Substitutions in a nanobody against a Streptomyces leucine-rich repeat protein

The target was a leucine-rich repeat domain-containing protein from Streptomyces, possibly just one domain of it. The site lay near the start of the chain and comprised a short helix, a strand and adjoining loops.

Target sequence: MIDQASVDLGTVVRHQELTRLYVGSCRRVSGLEALRELPHLTYLSLSDCEGPIDLTPLAGLENLTIHTYLNTPVRGAALFPPERLIRHR

Starting nanobody (VHH): QVQLQESGGGLVQAGGSLRLSCAASGSLSSNLFMGWYRQAPGKQREFVAISQIGIIGDAGSVKGRFTISRDNAKNTVYLQMNSLEPEDTAVYYCNVDESDLNYWGQGTQVTVSA

In silico complex, binder last:
Amino acid sequence: MIDQASVDLGTVVRHQELTRLYVGSCRRVSGLEALRELPHLTYLSLSDCEGPIDLTPLAGLENLTIHTYLNTPVRGAALFPPERLIRHR
Amino acid sequence: QVQLQESGGGLVQAGGSLRLSCAASGSLSSNLFMGWYRQAPGKQREFVAISQIGIIGDAGSVKGRFTISRDNAKNTVYLQMNSLEPEDTAVYYCNVDESDLNYWGQGTQVTVSA
Repeated sequence: MIDQASVDLGTVVRHQELTRLYVGSCRRVSGLEALRELPHLTYLSLSDCEGPIDLTPLAGLENLTIHTYLNTPVRGAALFPPERLIRHR
Repeated sequence: QVQLQESGGGLVQAGGSLRLSCAASGSLSSNLFMGWYRQAPGKQREFVAISQIGIIGDAGSVKGRFTISRDNAKNTVYLQMNSLEPEDTAVYYCNVDESDLNYWGQGTQVTVSA
């Protein structure tokens, strides 16, 4: 099995028009706080990553809905109402 | 030293679908982003969708109607365009972007008639 990529979400900030972002199949995800700089982001999917991924930096993004899956552990879920954090099997 | 070959454009009626392809060949020194942009007549080129290892994203202007996907074995990126509207009429460009290297395809015309 080949190494999964490590992903730095700071790299996507230059695409200010981003509305939907899907992150998956990666060993490590960093730079989540950078997503606060995307003014139009409304959808984030996190799947098939080793985690745990700390969602705390995203708690203030009231227009963002986060989708997580069983295979991707997260931290900070308690900061989110159910309509902003959707946990999938 | 990277060549990009787009295909799949054409004329389609509103509500229809098209699938664009972009194959990258040559020396792939580092491929951080493969993506799609479009340019309508008289407008600036605008971002449509992006793919890199572990990441897919798109712009709000496409309203979730377009899906980018990637076949890493073939170094090919695809854009599935559904529920097309006349405002989607544009030349669609494939792009490969890393640090100091930025490559563009020649573009493929998509025309959506009412």

Residues are numbered sequentially along each chain, without an antibody numbering scheme. All structures and binding effects here were computed, and none is an experimental finding.

In the starting model, the binder's CDR2 ran alongside the target strand from Thr19 to Gly24, held by backbone hydrogen bonds. Binder Phe33 lay against target Thr11 in the helix, while binder Phe47, Ile50 and Asp97 met the loop carrying target Arg14, His15 and Leu18. Each variant was built on and compared with the reference, meaning the best design up to that point, initially the starting nanobody.

Variant 1. Ile55Leu changed a CDR2 residue that rested against target Val7 and Val12. The complex was predicted to form about as readily, so the reference stayed. Leucine kept those contacts and reached target Leu21, while binder Phe47 lost touch with target His15. This hydrophobic patch apparently accepted either shape of aliphatic side chain.

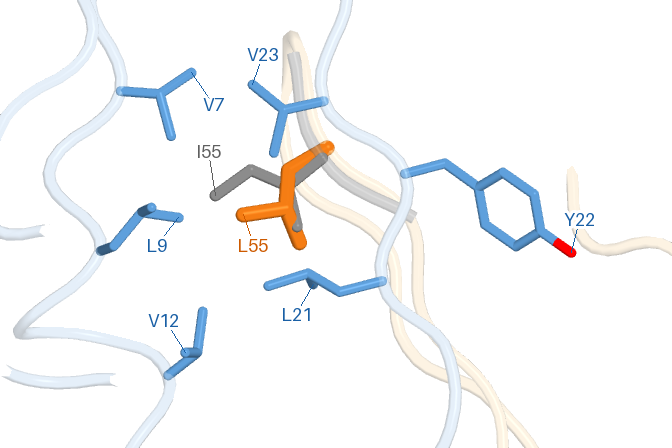
Ile55Leu near target Val7, Val12 and Leu21, with the old side chain gray, the new one orange and target residues blue. Each close-up shows one of several predicted models, with close polar atoms joined by dashes; a bond that most other predictions lack is treated as absent in the text.

Variant 2. Ile50Lys and Ile55Thr in CDR2 came with Asp97Phe in CDR3. Ile50 had leaned on target His15, Ile55 on Val7 and Val12, and Asp97 had formed a salt bridge with target Arg14. Predicted affinity fell sharply, and the variant was dropped. The model could not place the binder reliably. Making hydrophobic contacts polar or removing the salt bridge could have contributed, but the effects could not be separated.

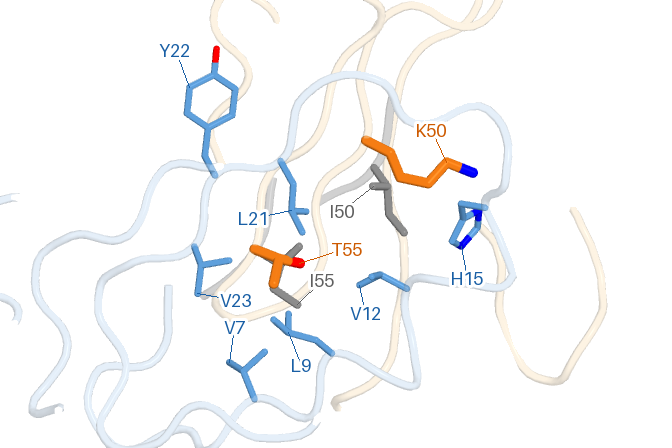
Ile55Thr and Ile50Lys with target Val7, Val12 and His15.

Variant 3. Ile55Met replaced the isoleucine touching target Val7 and Val12 with a longer, unbranched residue. Against the reference, the computed outcome was a wash, and isoleucine stayed. Like leucine, methionine held those contacts and added target Leu21. A flexible nonpolar chain seemed to fit, though its extra reach brought no clear advantage.

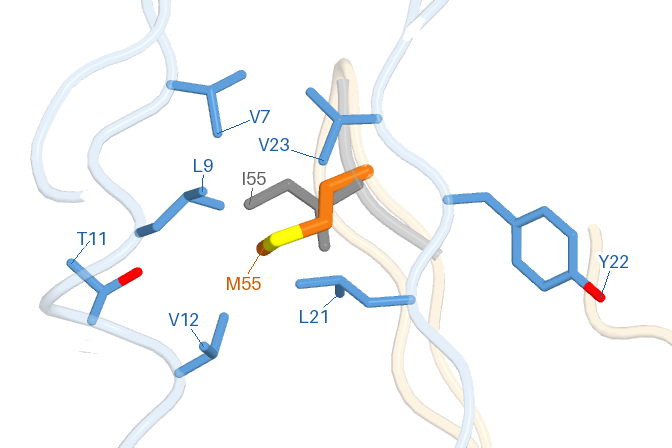
Ile55Met with target Val7, Val12 and Leu21.

Variant 4. Ile55Lys put a positive charge where isoleucine met target Val7 and Val12. The modelled interaction suffered badly, and the substitution was discarded. No dependable bound arrangement emerged. Lysine resembles methionine in size and flexibility, so the likely problem was the cost of burying a charge among nonpolar side chains.

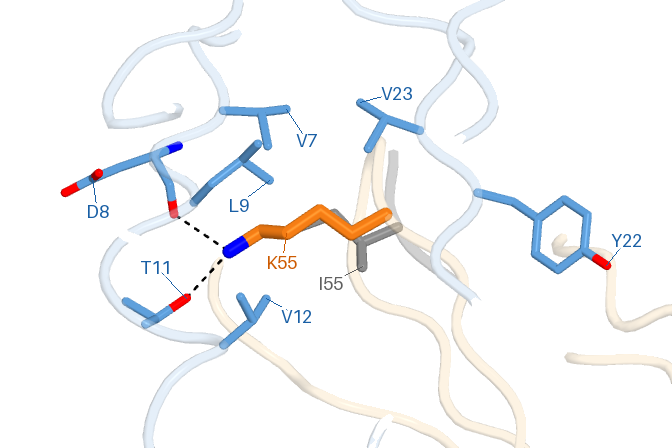
Ile55Lys with target Val7, Leu9 and Val12.

Variant 5. Gly57Tyr added an aromatic ring at a CDR2 position that only grazed target Leu18, Arg20 and Leu21. It greatly weakened predicted binding and was not kept. The binder's placement became uncertain. Glycine's light contact probably did not signal spare room: between strand-pairing residues, a side chain could have collided with the target or distorted the backbone.

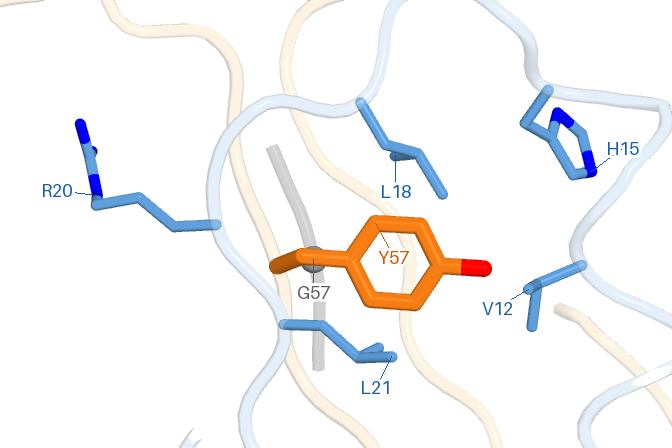
Gly57Tyr with target Leu18, Arg20 and Leu21.

Variant 6. Asp58Tyr changed a CDR2 residue whose backbone hydrogen-bonded to target Thr19 and Arg20, and which also lay against Arg20. With this substitution, predicted binding went up, and the variant became the reference. The backbone bonds remained, while the tyrosine settled against target Tyr22 instead. Aromatic contact across the paired strands was the likely benefit.

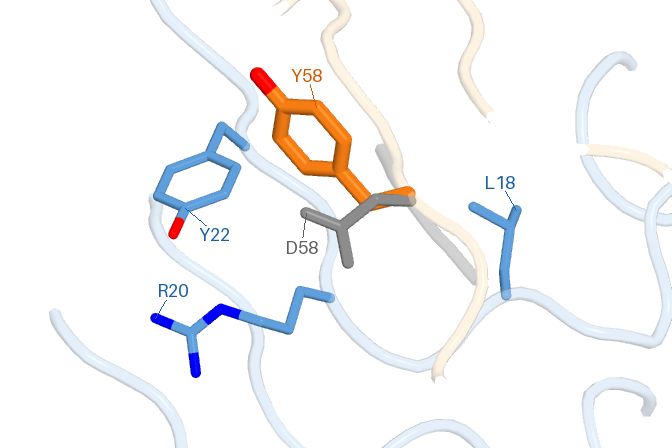
Asp58Tyr with target Leu18, Arg20 and Tyr22.

Variant 7. Tyr58Lys replaced that tyrosine, which paired with the backbone of target Thr19 and Arg20 and touched Tyr22. The complex was expected to form far less readily, so tyrosine stayed. The model found no convincing way to dock the binder. Losing the ring seemed an incomplete explanation, since aspartate had been workable here; repulsion between lysine and target Arg20 may have added to the loss.

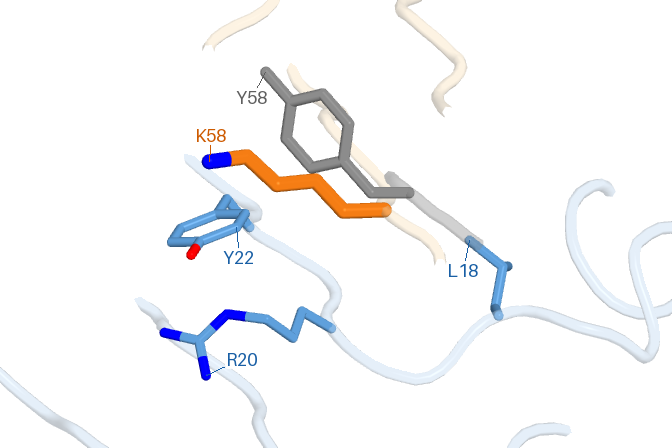
Tyr58Lys with target Arg20 and Tyr22.

Variant 8. Phe33Asn in CDR1 was combined with Ile56Leu and Gly57His in CDR2. In the reference, Phe33 only brushed target Arg14 and His15, Ile56 lay against target Tyr22 and bonded to its backbone, and Gly57 skimmed target Leu18, Arg20 and Leu21. Computed affinity dropped steeply, and none was retained. The bound position was unresolved. Histidine at 57 was a suspect, given variant 5, but was not tested alone.

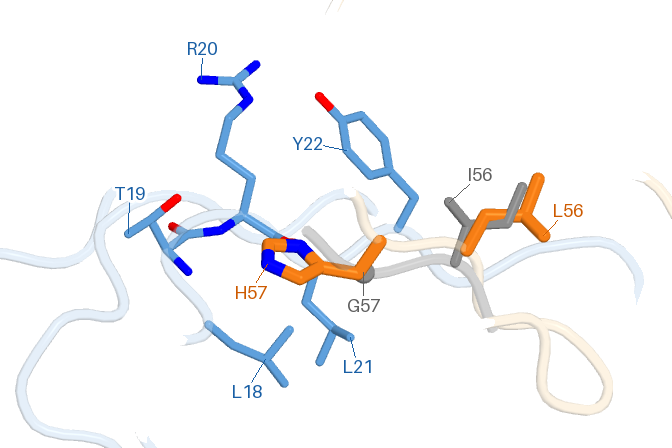
Ile56Leu and Gly57His with target Arg20, Leu21 and Tyr22.

Variant 9. Ile55Tyr enlarged the residue that now contacted target Val7, Leu9 and Val12. The predicted outcome was a large loss, leaving the reference unchanged. Yet tyrosine kept those contacts, added target Leu21 and Val23, and hydrogen-bonded to target Thr11. The contacts did not explain the result. A rigid ring with a polar tip may have strained a patch better suited to aliphatic residues.

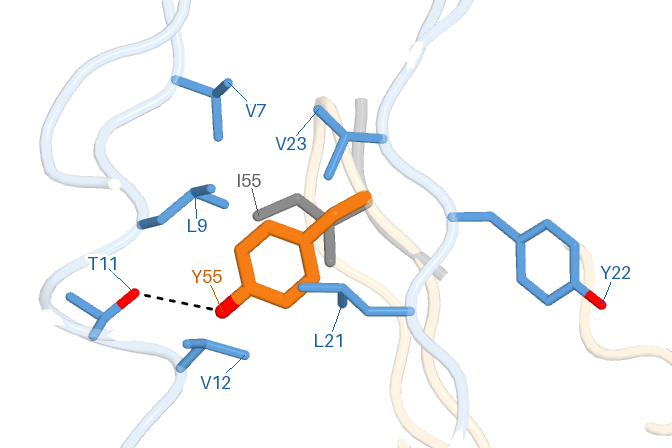
Ile55Tyr with target Val7, Leu9, Thr11, Val12, Leu21 and Val23.

Variant 10. Gly57Asp, Tyr58Phe and Ala59Val altered consecutive CDR2 residues. Gly57 had sat lightly by target Leu18, Arg20 and Leu21, Tyr58 had paired with the target strand and touched Tyr22, and Ala59 had grazed target Glu17 and Thr19. The predicted interaction suffered severely, and the set was dropped. No trustworthy complex was obtained. Losing Gly57 could have been enough, so this said little about phenylalanine at 58.

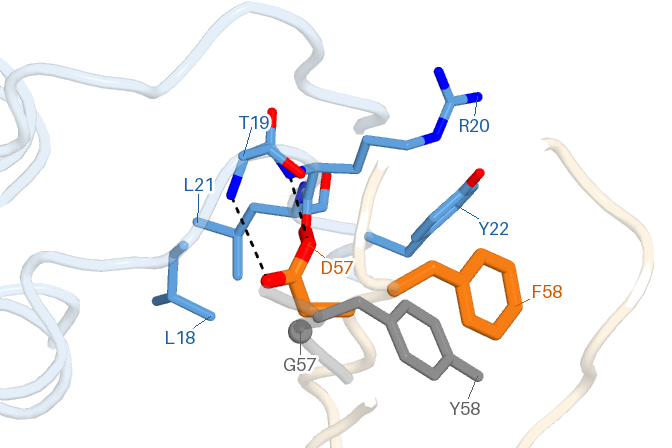
Tyr58Phe and Gly57Asp with target Leu18, Arg20 and Tyr22.

Variant 11. Gly54Tyr, Tyr58Ile and Asp97Glu were made together. Gly54 in CDR2 had bonded to the backbone of target Gly24, Tyr58 had engaged target Thr19, Arg20 and Tyr22, and Asp97 had paired with target Arg14. They greatly weakened modelled binding and were set aside. The binder had no well-defined position. Glutamate preserved the charge, so crowding at 54 or losing the ring at 58 seemed likelier causes, though neither was isolated.

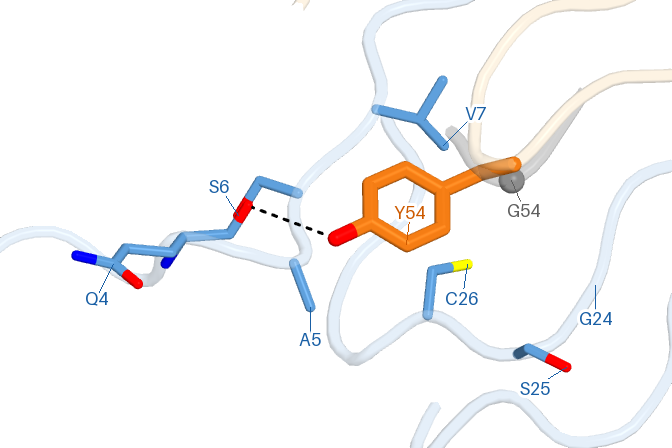
Gly54Tyr with target Ala5, Val7 and Gly24.

Variant 12. Leu28Thr and Phe33Gly in CDR1 came with Leu101Val in CDR3. Neither leucine had a consistent target contact, and Phe33 only brushed target Arg14 and His15. Predicted binding went up, and all three entered the reference. None of the new residues touched the target steadily, and binder Ile50 loosened its contact with target His15. The contacts left the gain unexplained; smaller side chains may have let the loops settle differently.

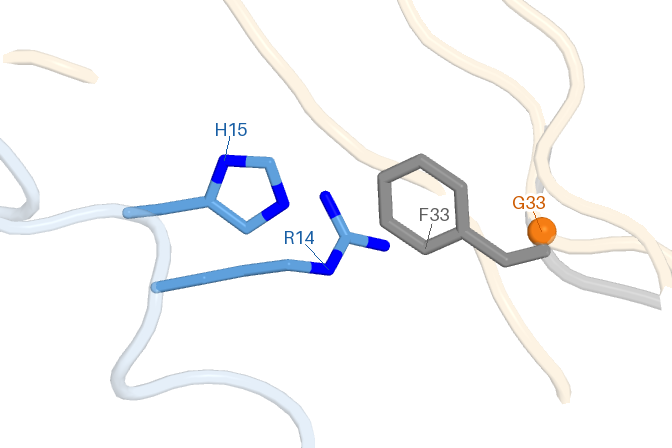
Phe33Gly with target Arg14 and His15.

Variant 13. Ile56Val, Gly57Val and Tyr58Phe changed the middle of the paired segment. Ile56 and Tyr58 had bonded to the target strand and touched its Tyr22, while Gly57 skimmed target Leu18, Arg20 and Leu21. The complex was predicted to form much less readily, and the reference stood. Docking was unreliable. The outer substitutions were conservative, which again cast suspicion on replacing Gly57.

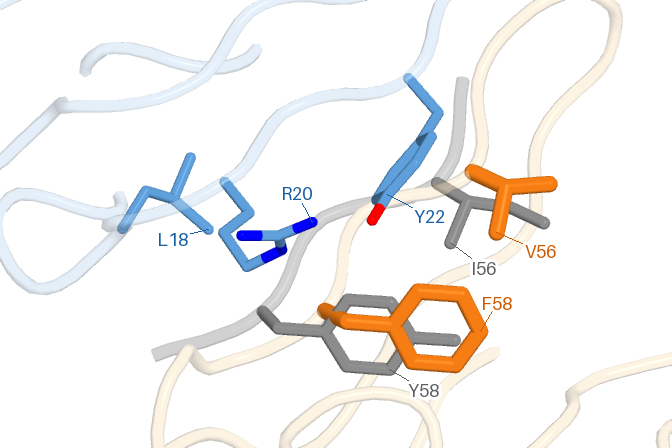
Tyr58Phe and Ile56Val with target Arg20 and Tyr22.

Variant 14. Gly54Leu, Ile56Asp and Ala59Tyr spanned the same CDR2 segment. Gly54 had bonded to target Gly24, Ile56 had bonded to and rested against target Tyr22, and Ala59 had lightly touched target Glu17, Leu18 and Thr19. Expected affinity fell a long way, and none was carried forward. The model settled on no credible complex. Extra bulk at either end or a charge beside target Tyr22 could each have disrupted the pairing.

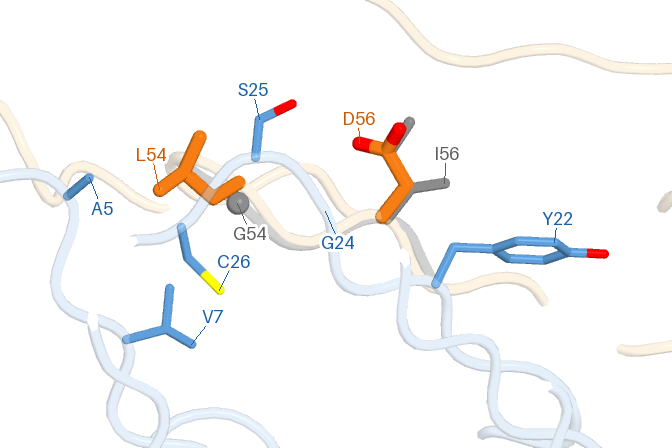
Gly54Leu and Ile56Asp with target Tyr22 and Gly24.

Variant 15. Gly33Glu, Ile50Val and Asp97Tyr were combined. Gly33 had no lasting target contact, Ile50 only grazed target His15, and Asp97 held the salt bridge to target Arg14. The computed outcome was a gain, making this the reference. Glu33 took over the salt bridge and hydrogen-bonded to target His15, which Val50 also contacted. Tyr97 lay against target Arg14, and binder Asn102 gained a hydrogen bond to it. Supplying the negative charge from CDR1 plausibly freed position 97 for an aromatic contact, but the credit belonged to the set.

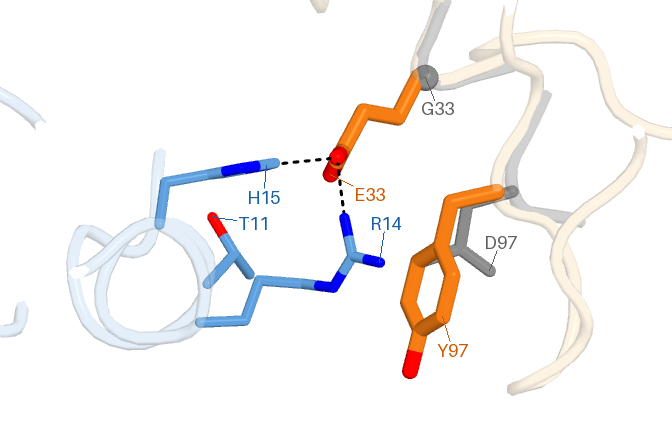
Gly33Glu and Asp97Tyr with target Arg14 and His15.

Variant 16. Ile53Arg changed a CDR2 residue in marginal contact with target Ala5 and Val7. The modelled interaction was essentially unaffected, so isoleucine stayed. Arginine formed a salt bridge with target Asp3 and rested against Ala5. At the rim of the site, competition from water may have left that charge pair worth little.

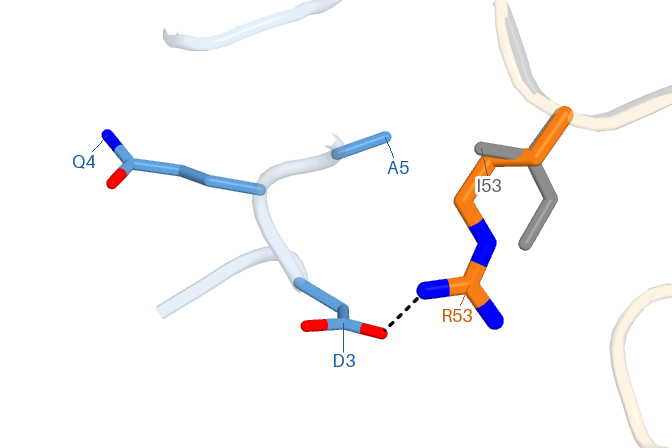
Ile53Arg with target Asp3, Gln4 and Ala5.

The best design overall was variant 15, predicted to bind far better than the start, with a confidently modelled interface. Relative to the start, it carried Leu28Thr, Phe33Glu, Ile50Val, Asp58Tyr, Asp97Tyr and Leu101Val.

Final sequence: QVQLQESGGGLVQAGGSLRLSCAASGSTSSNLEMGWYRQAPGKQREFVAVSQIGIIGYAGSVKGRFTISRDNAKNTVYLQMNSLEPEDTAVYYCNVYESDVNYWGQGTQVTVSA

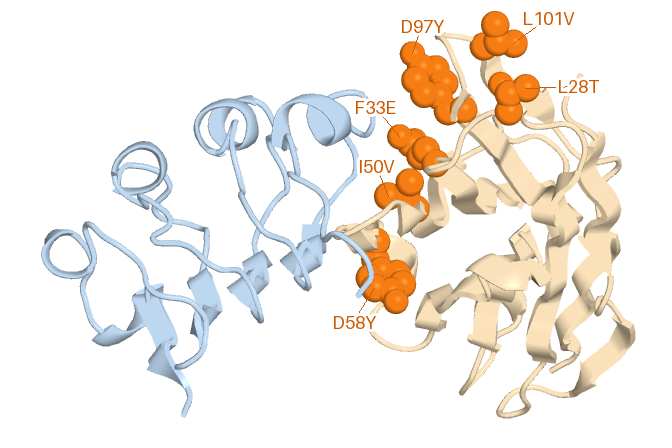
The whole final complex, with the target pale blue, the binder pale orange and side chains that differ from the start as orange spheres.

The predictions favored a binder that paired with the target strand from Thr19 to Gly24 through the backbones of Gly54, Ile56, Tyr58 and Gly60. Binder position 55 needed a medium-sized nonpolar residue (isoleucine, leucine or methionine) for the patch around target Val7, Leu9 and Val12. Tyrosine was preferred at 58, where it finally lay against both target Arg20 and Tyr22. Target Arg14 and His15 were best served by the binder's acidic Glu33, nonpolar Val50 and aromatic Tyr97 together, supported by Phe47 and Asn102, while binder Gln52 hydrogen-bonded to target Thr11.

The predictions argued against lysine or tyrosine at binder position 55, lysine at 58, and replacing Gly57, although only tyrosine was tried there alone. Bulk at 54 or 59 and changes at 56 also looked risky, but appeared only in combinations. Extra contacts alone did not ensure better predicted binding.